The target is the ferrous iron transporter FeoA-like domain-containing protein from Anaerocolumna.

Target sequence: MSLALAGIGETRVIVDFTGKDEIKRHLQDMGFVKGESVKLLSENESGLILLVKGVRVAINKGLASKIMVA

Starting nanobody, numbered sequentially along the chain: QVQLQESGGGLVQPGGSLRLSCAASGDITDDFNFGWYRQAPGHQRELVAVKHSDGSADYTESVKGRFTISRDNARKMVYLQMNSLKPEDTAVYYCNAWYLDTDYSDLEEYDYWGQGTQVTVSS

Folding the sequences together gives this model.
Amino acid sequence: MSLALAGIGETRVIVDFTGKDEIKRHLQDMGFVKGESVKLLSENESGLILLVKGVRVAINKGLASKIMVA
Amino acid sequence: QVQLQESGGGLVQPGGSLRLSCAASGDITDDFNFGWYRQAPGHQRELVAVKHSDGSADYTESVKGRFTISRDNARKMVYLQMNSLKPEDTAVYYCNAWYLDTDYSDLEEYDYWGQGTQVTVSS
């Protein structure tokens, strides 16, 4: 399922990336890795705030929607 | 520039069905993703269904198997078929369209919203 559908406070595991190669490359450069846990801390009109390896990461909905989680 | 207009909301009994429509106008392309959000009084707005630009669909667990999102590219329409409606589905439903612009390496997001349509499920 897309990370964009996760609820606030949920922890999910990254299983895949979708979309164009430029998007996938950008997500990898931001440090997103298959098998990594992510927690949704907040969501607003500007995007999502995630907790990844103890670090807060800001990401827009367009990018978040291309991260597939379980 | 994109404009979205929802219709099809209303009052329905538990177990009933409604079909929401979202008419899109303007510069819609195949790269757009579409979603339905809902917001109940006192709750944060939540995304419940996505029609991805690759044609796949995703749903939250609370609506999976009951709701179906679909897209008619020729008519520039997006639909949400809602079956087996429950009182907890009562909310304002918003159509949303977004895409990432991959031209020029800055990956800008474009994000558009409709005005919302009320769905009320009560006995």

All structures and binding effects described here were computed, and none was measured.

## Variant 1: V50L and L100Q

With V50L in CDR2 and L100Q in CDR3, predicted binding was greatly reduced relative to the starting design, which remained the parent. Val50 had rested against target Leu5, and Leu100 against target Ile23, Gly62 and Leu63. The variant had no reliable placement on the target, so its contacts were unknown. A polar glutamine may have suited that nonpolar patch poorly, or the larger Leu50 may have crowded target Leu5.

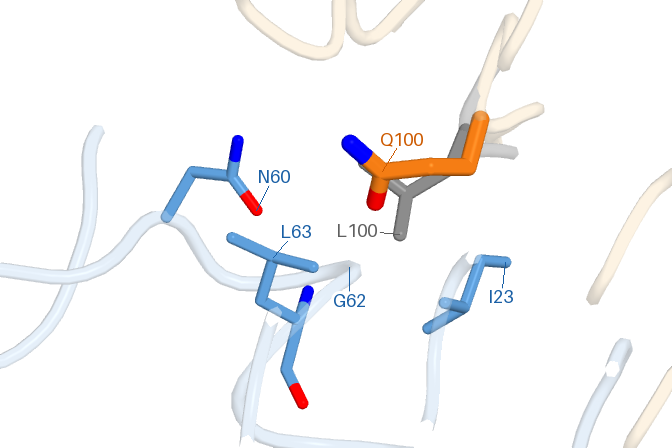
L100Q, with the old side chain in gray, the new one in orange, and target Ile23, Asn60, Gly62 and Leu63 in blue. Dashes in these pictures mark polar contacts in a single prediction; the description keeps to bonds found in a majority of the models.

## Variant 2: Y59W and N96S

Y59W in CDR2 with N96S in CDR3 scored below the parent and was dropped. Tyr59 had only grazed target Met1 and Leu5, and tryptophan grazed just Leu5. Ser96 kept the hydrogen bond that asparagine had made to target Lys61, while binder Trp98 lost contact with target Ser65. These small differences did not reveal which replacement was responsible.

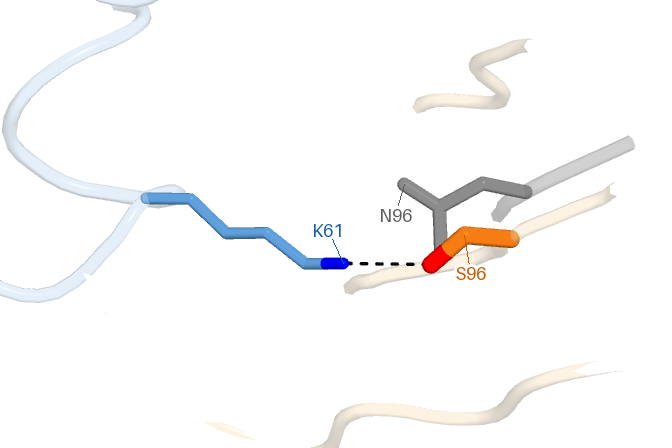
N96S beside target Lys61.

## Variant 3: D58L and L107F

The variant carrying D58L in CDR2 and L107F in CDR3 was predicted to bind far worse. In the parent, Asp58 lay against target Met1 and Leu5 and hydrogen-bonded to the backbone of target Ser2, while Leu107 touched target His26. Leucine at 58 could not have made that bond, but without a dependable model of the new complex, neither replacement could be singled out.

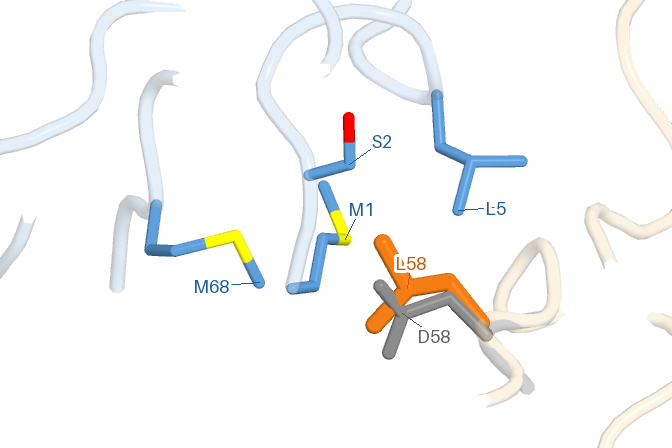
D58L laid onto the parent's pose, near target Met1, Ser2, Leu5 and Met68.

## Variant 4: D58M and E109L

Predicted affinity was much lower with D58M and the CDR3 replacement E109L. Glu109 had lain along target Asn60 and Lys61 and hydrogen-bonded to the backbone of target Gly62. Both replacements exchanged a hydrogen-bonding carboxylate for a hydrophobic side chain, so either could have mattered. The new binding geometry was too uncertain to interpret.

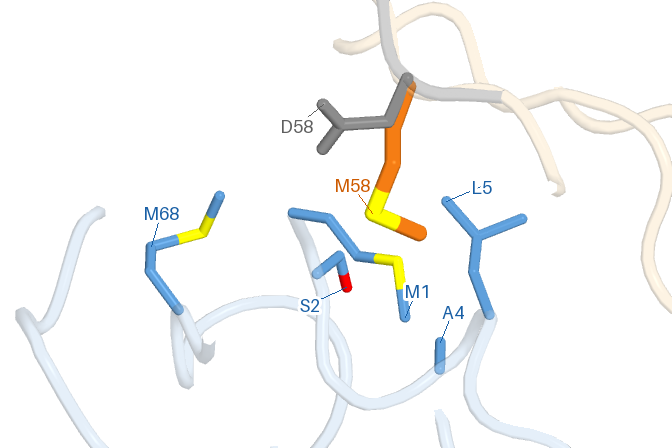
D58M superimposed on the parent's pose, with target Met1, Ser2, Ala4 and Leu5.

## Variant 5: E109Q

E109Q alone was predicted to diminish binding and was not kept. Glutamine preserved the contacts with target Asn60, Lys61 and Gly62 and added a hydrogen bond to the Lys61 backbone, so the contacts did not explain the decline. Losing a negative charge near that lysine was one possible cost.

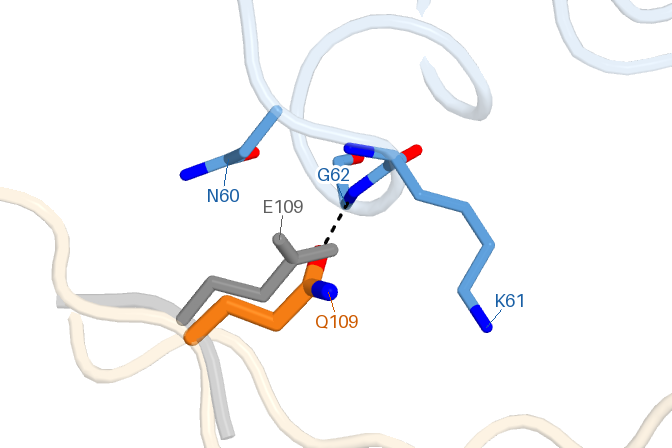
E109Q next to target Asn60, Lys61 and Gly62.

## Variant 6: D58H

D58H by itself scored far below the parent. No trustworthy bound arrangement emerged, so changing binder Asp58 was enough to unsettle the model. The target's N-terminal segment, around Met1, Ser2 and Leu5, probably accommodated a short carboxylate better than an imidazole ring.

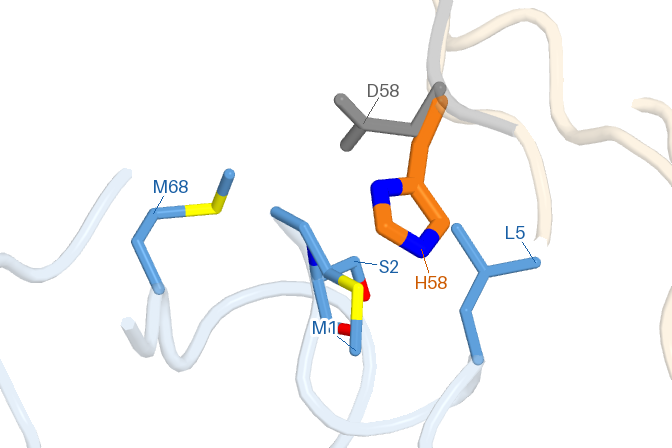
D58H placed on the parent's pose, beside target Met1, Ser2, Leu5 and Met68.

## Variant 7: L107I and E109L

Combining L107I and E109L improved predicted binding, and this variant became the parent. Ile107 kept the contact with target His26 and also reached Ile23 on the same helix. Leu109 stayed against target Asn60 and Lys61 but gave up the bond to Gly62. Binder Leu100 gained contact with target Lys66, and binder Asp111 settled against its salt-bridge partner, target Lys61. Meanwhile, framework Tyr37 lost its hydrogen bond to that lysine, and binder Trp98 left target Ser65.

Better nonpolar packing plausibly outweighed the lost hydrogen bonds, although neither replacement was tested alone. Since E109L was acceptable here, D58M became the likelier culprit in variant 4.

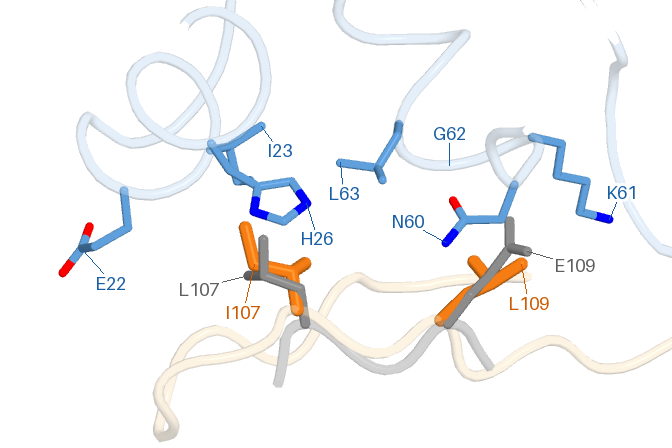
L107I and E109L among target Ile23, His26, Asn60, Lys61 and Gly62.

## Variant 8: L100N and D111R

L100N and D111R, both in CDR3, sharply reduced predicted binding compared with the new parent. Leu100 had covered target Ile23, Gly62, Leu63 and Lys66, and Asp111 had paired with target Lys61. The variant could not be positioned with confidence. Asparagine offered less nonpolar surface and arginine would put a positive charge near a lysine, so both were plausible causes.

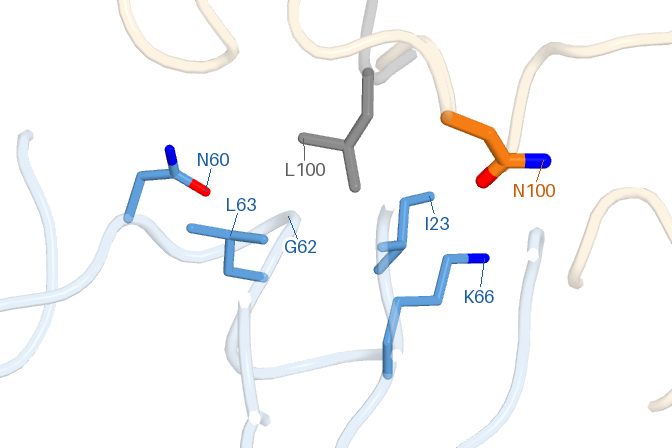
L100N overlaid on the parent's pose, with target Ile23, Gly62, Leu63 and Lys66.

## Variant 9: D58I and I107W

D58I with I107W gave a far lower predicted affinity. The parent's Asp58 touched target Met1 and Leu5, and its Ile107 touched target Ile23 and His26, but the variant yielded no credible complex for comparison. Tryptophan may have been too bulky, though losing Asp58 could have sufficed.

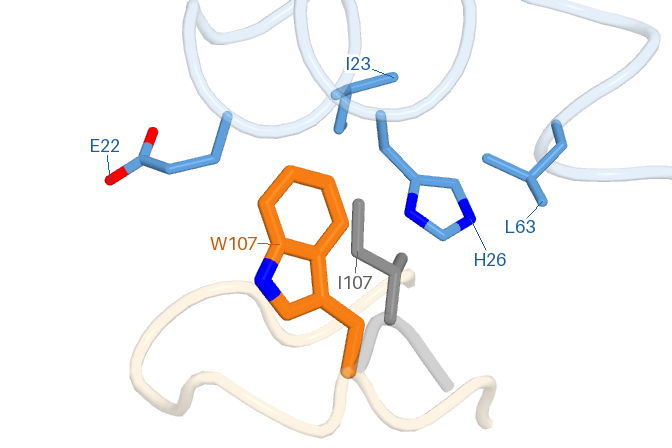
I107W laid onto the parent's pose, facing target Glu22, Ile23, His26 and Leu63.

## Variant 10: N33D and L109V

After N33D in CDR1 and L109V, predicted binding was essentially unchanged, and the parent was retained. Asp33 turned a hydrogen bond with target Lys66 into a salt bridge, while the shorter Val109 reached target Asn60 but no longer Lys61. Binder Trp98 and Asp111 also lost packing against that lysine, although binder Tyr37 gained some. Trp98 instead touched target Gly62 and hydrogen-bonded to target Ser65. A gain and a loss may have cancelled, or both replacements may have been nearly neutral.

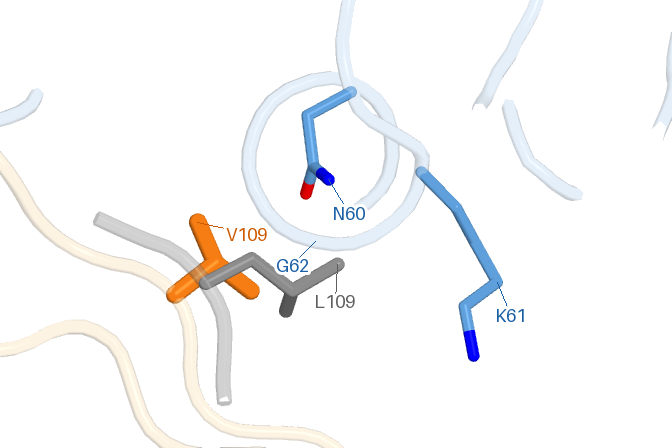
L109V alongside target Asn60, Lys61 and Gly62.

## Variant 11: E108P

The single CDR3 replacement E108P was predicted to boost binding and was carried forward. Neither glutamate nor proline made a persistent contact with the target, so contacts offered no explanation. Proline restricts the backbone and may have held its binder neighbors, Ile107 and Leu109, in a favorable shape. Removing the charge could also have contributed.

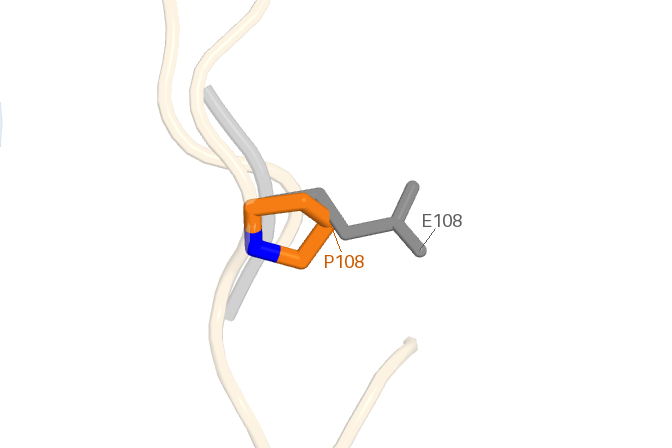
E108P, with no target residue close enough to be drawn.

## Variant 12: N96L and T102M

Adding N96L and T102M in CDR3 put the variant far below the Pro108 parent in predicted affinity. Asn96 had hydrogen-bonded to target Lys61, and Thr102 had sat against target Glu22 and Ile23. The new contacts could not be assigned reliably. Leucine's inability to make that bond was a possible cause, as was the extra length of methionine beside the target helix.

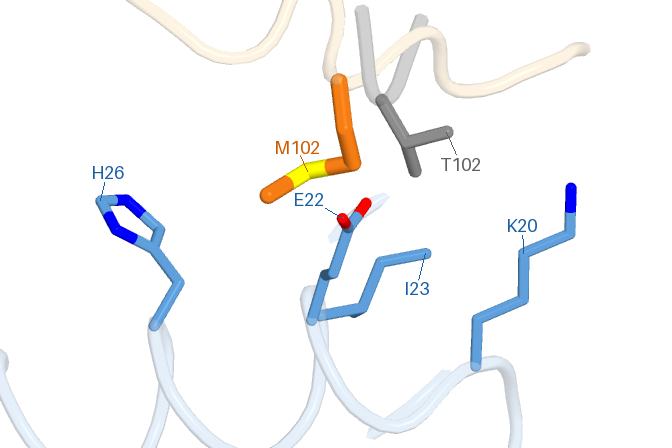
T102M near target Lys20, Glu22, Ile23 and His26.

## Variant 13: D58H and N96Y

With D58H and N96Y, the nanobody was predicted to bind much worse. Rings replaced the small side chains that had met target Met1 and Leu5 (Asp58) and target Lys61 (Asn96), and no convincing binding mode resulted. D58H had already been damaging alone in an earlier parent, so little could be learned about Tyr96.

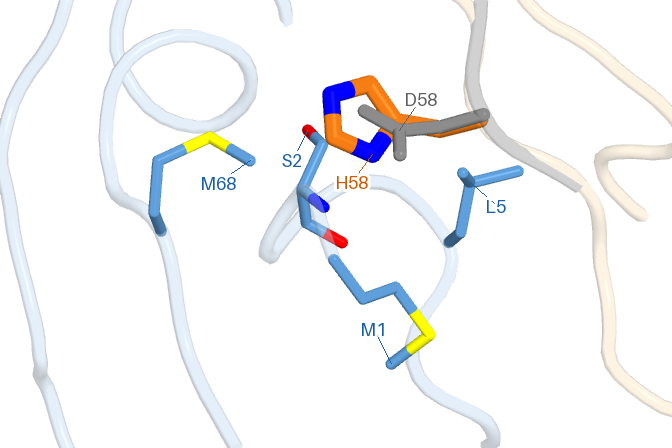
D58H superimposed on the parent's pose, near target Met1, Ser2, Leu5 and Met68.

## Variant 14: I107T and D111S

The pair I107T and D111S scored far below the parent. Ile107 had by now nestled against target Ile23, His26 and Leu63, and Asp111 still formed its salt bridge with target Lys61. The variant's placement was uncertain, but threonine's smaller nonpolar surface and serine's lack of charge could each have weakened the modelled interface.

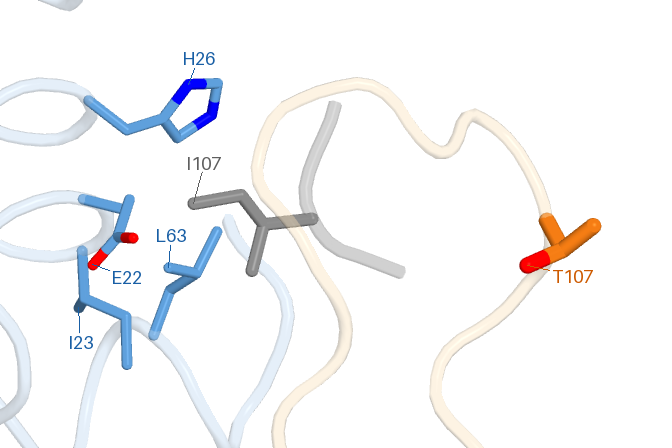
I107T placed on the parent's pose, with target Glu22, Ile23, His26 and Leu63.

## Variant 15: N33D and I107F

Predicted affinity was higher with N33D and I107F, and both passed into the next parent. Asp33 again replaced the hydrogen bond to target Lys66 with a salt bridge. Phe107 kept target Ile23 and His26, exchanged Leu63 for Glu22, and hydrogen-bonded through its own backbone to target Asn60. Elsewhere, binder Asp54 gained a hydrogen bond to target Thr18, and binder Thr102 lost contact with target Ile23.

The flat ring may have covered the helix better, and the charge pair may have helped, but their effects were not separated. The result also pointed to D58L as the likelier problem in variant 3.

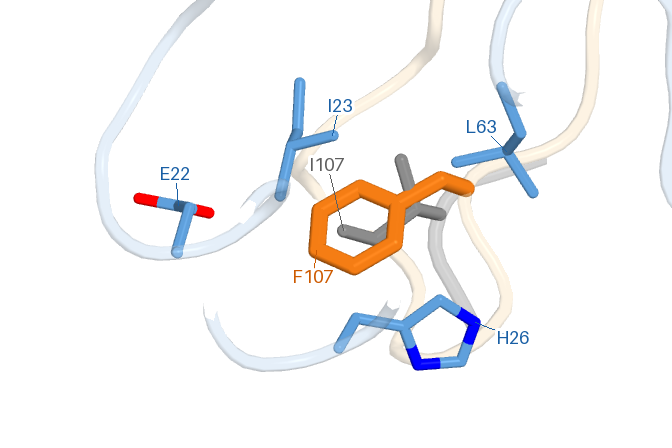
I107F beside target Glu22, Ile23, His26 and Leu63.

## Variant 16: D58K

On its own, D58K greatly reduced predicted binding and was discarded. Asp58 had contacted target Met1, Ser2 and Leu5, whereas lysine retained only Ser2. Binder Val50 also lost target Leu5. New contacts from binder His52 to target Ser65 and from binder Thr102 to target Ile23 evidently did not compensate. The long, positive side chain probably disturbed the fit of CDR2 against the target's N-terminus.

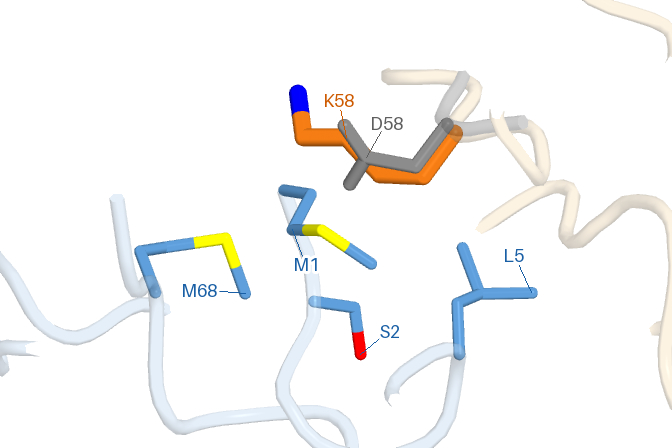
D58K with target Met1, Ser2, Leu5 and Met68.

## The final design and what the target favors

Variant 15 was the best overall and was predicted to bind far better than the starting nanobody, from which it differed by N33D, L107F, E108P and E109L.

Final sequence: QVQLQESGGGLVQPGGSLRLSCAASGDITDDFDFGWYRQAPGHQRELVAVKHSDGSADYTESVKGRFTISRDNARKMVYLQMNSLKPEDTAVYYCNAWYLDTDYSDFPLYDYWGQGTQVTVSS

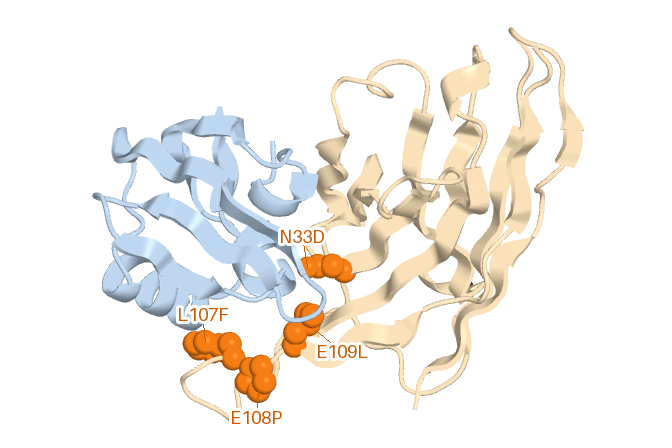
The whole final complex, with the target in pale blue, the binder in pale orange and the side chains that differ from the start as orange spheres.

The predictions favored a hydrophobic CDR3 face: Leu100 against target Ile23, Gly62, Leu63 and Lys66, Phe107 along target Glu22, Ile23 and His26, and Leu109 beside target Asn60 and Lys61. Proline was preferred to glutamate at binder position 108, possibly for loop shape.

Around that face, the favored design met the target's lysines with acidic and polar groups. Binder Asp31 paired with Lys20, Asp33 with Lys66 and Asp111 with Lys61, which also hydrogen-bonded to binder Tyr37 and Asn96 and lay against Trp98. At the target's N-terminus, binder Leu47, Val50, Asp58 and Thr60 gathered around Leu5.

The clearest thing to avoid was replacing Asp58, since histidine and lysine each sharply lowered predicted affinity, and every pair with a hydrophobic residue there did too. The predictions also disfavored polar side chains at binder positions 100 and 107 and the loss of Asn96 or Asp111, although that evidence came only from paired replacements.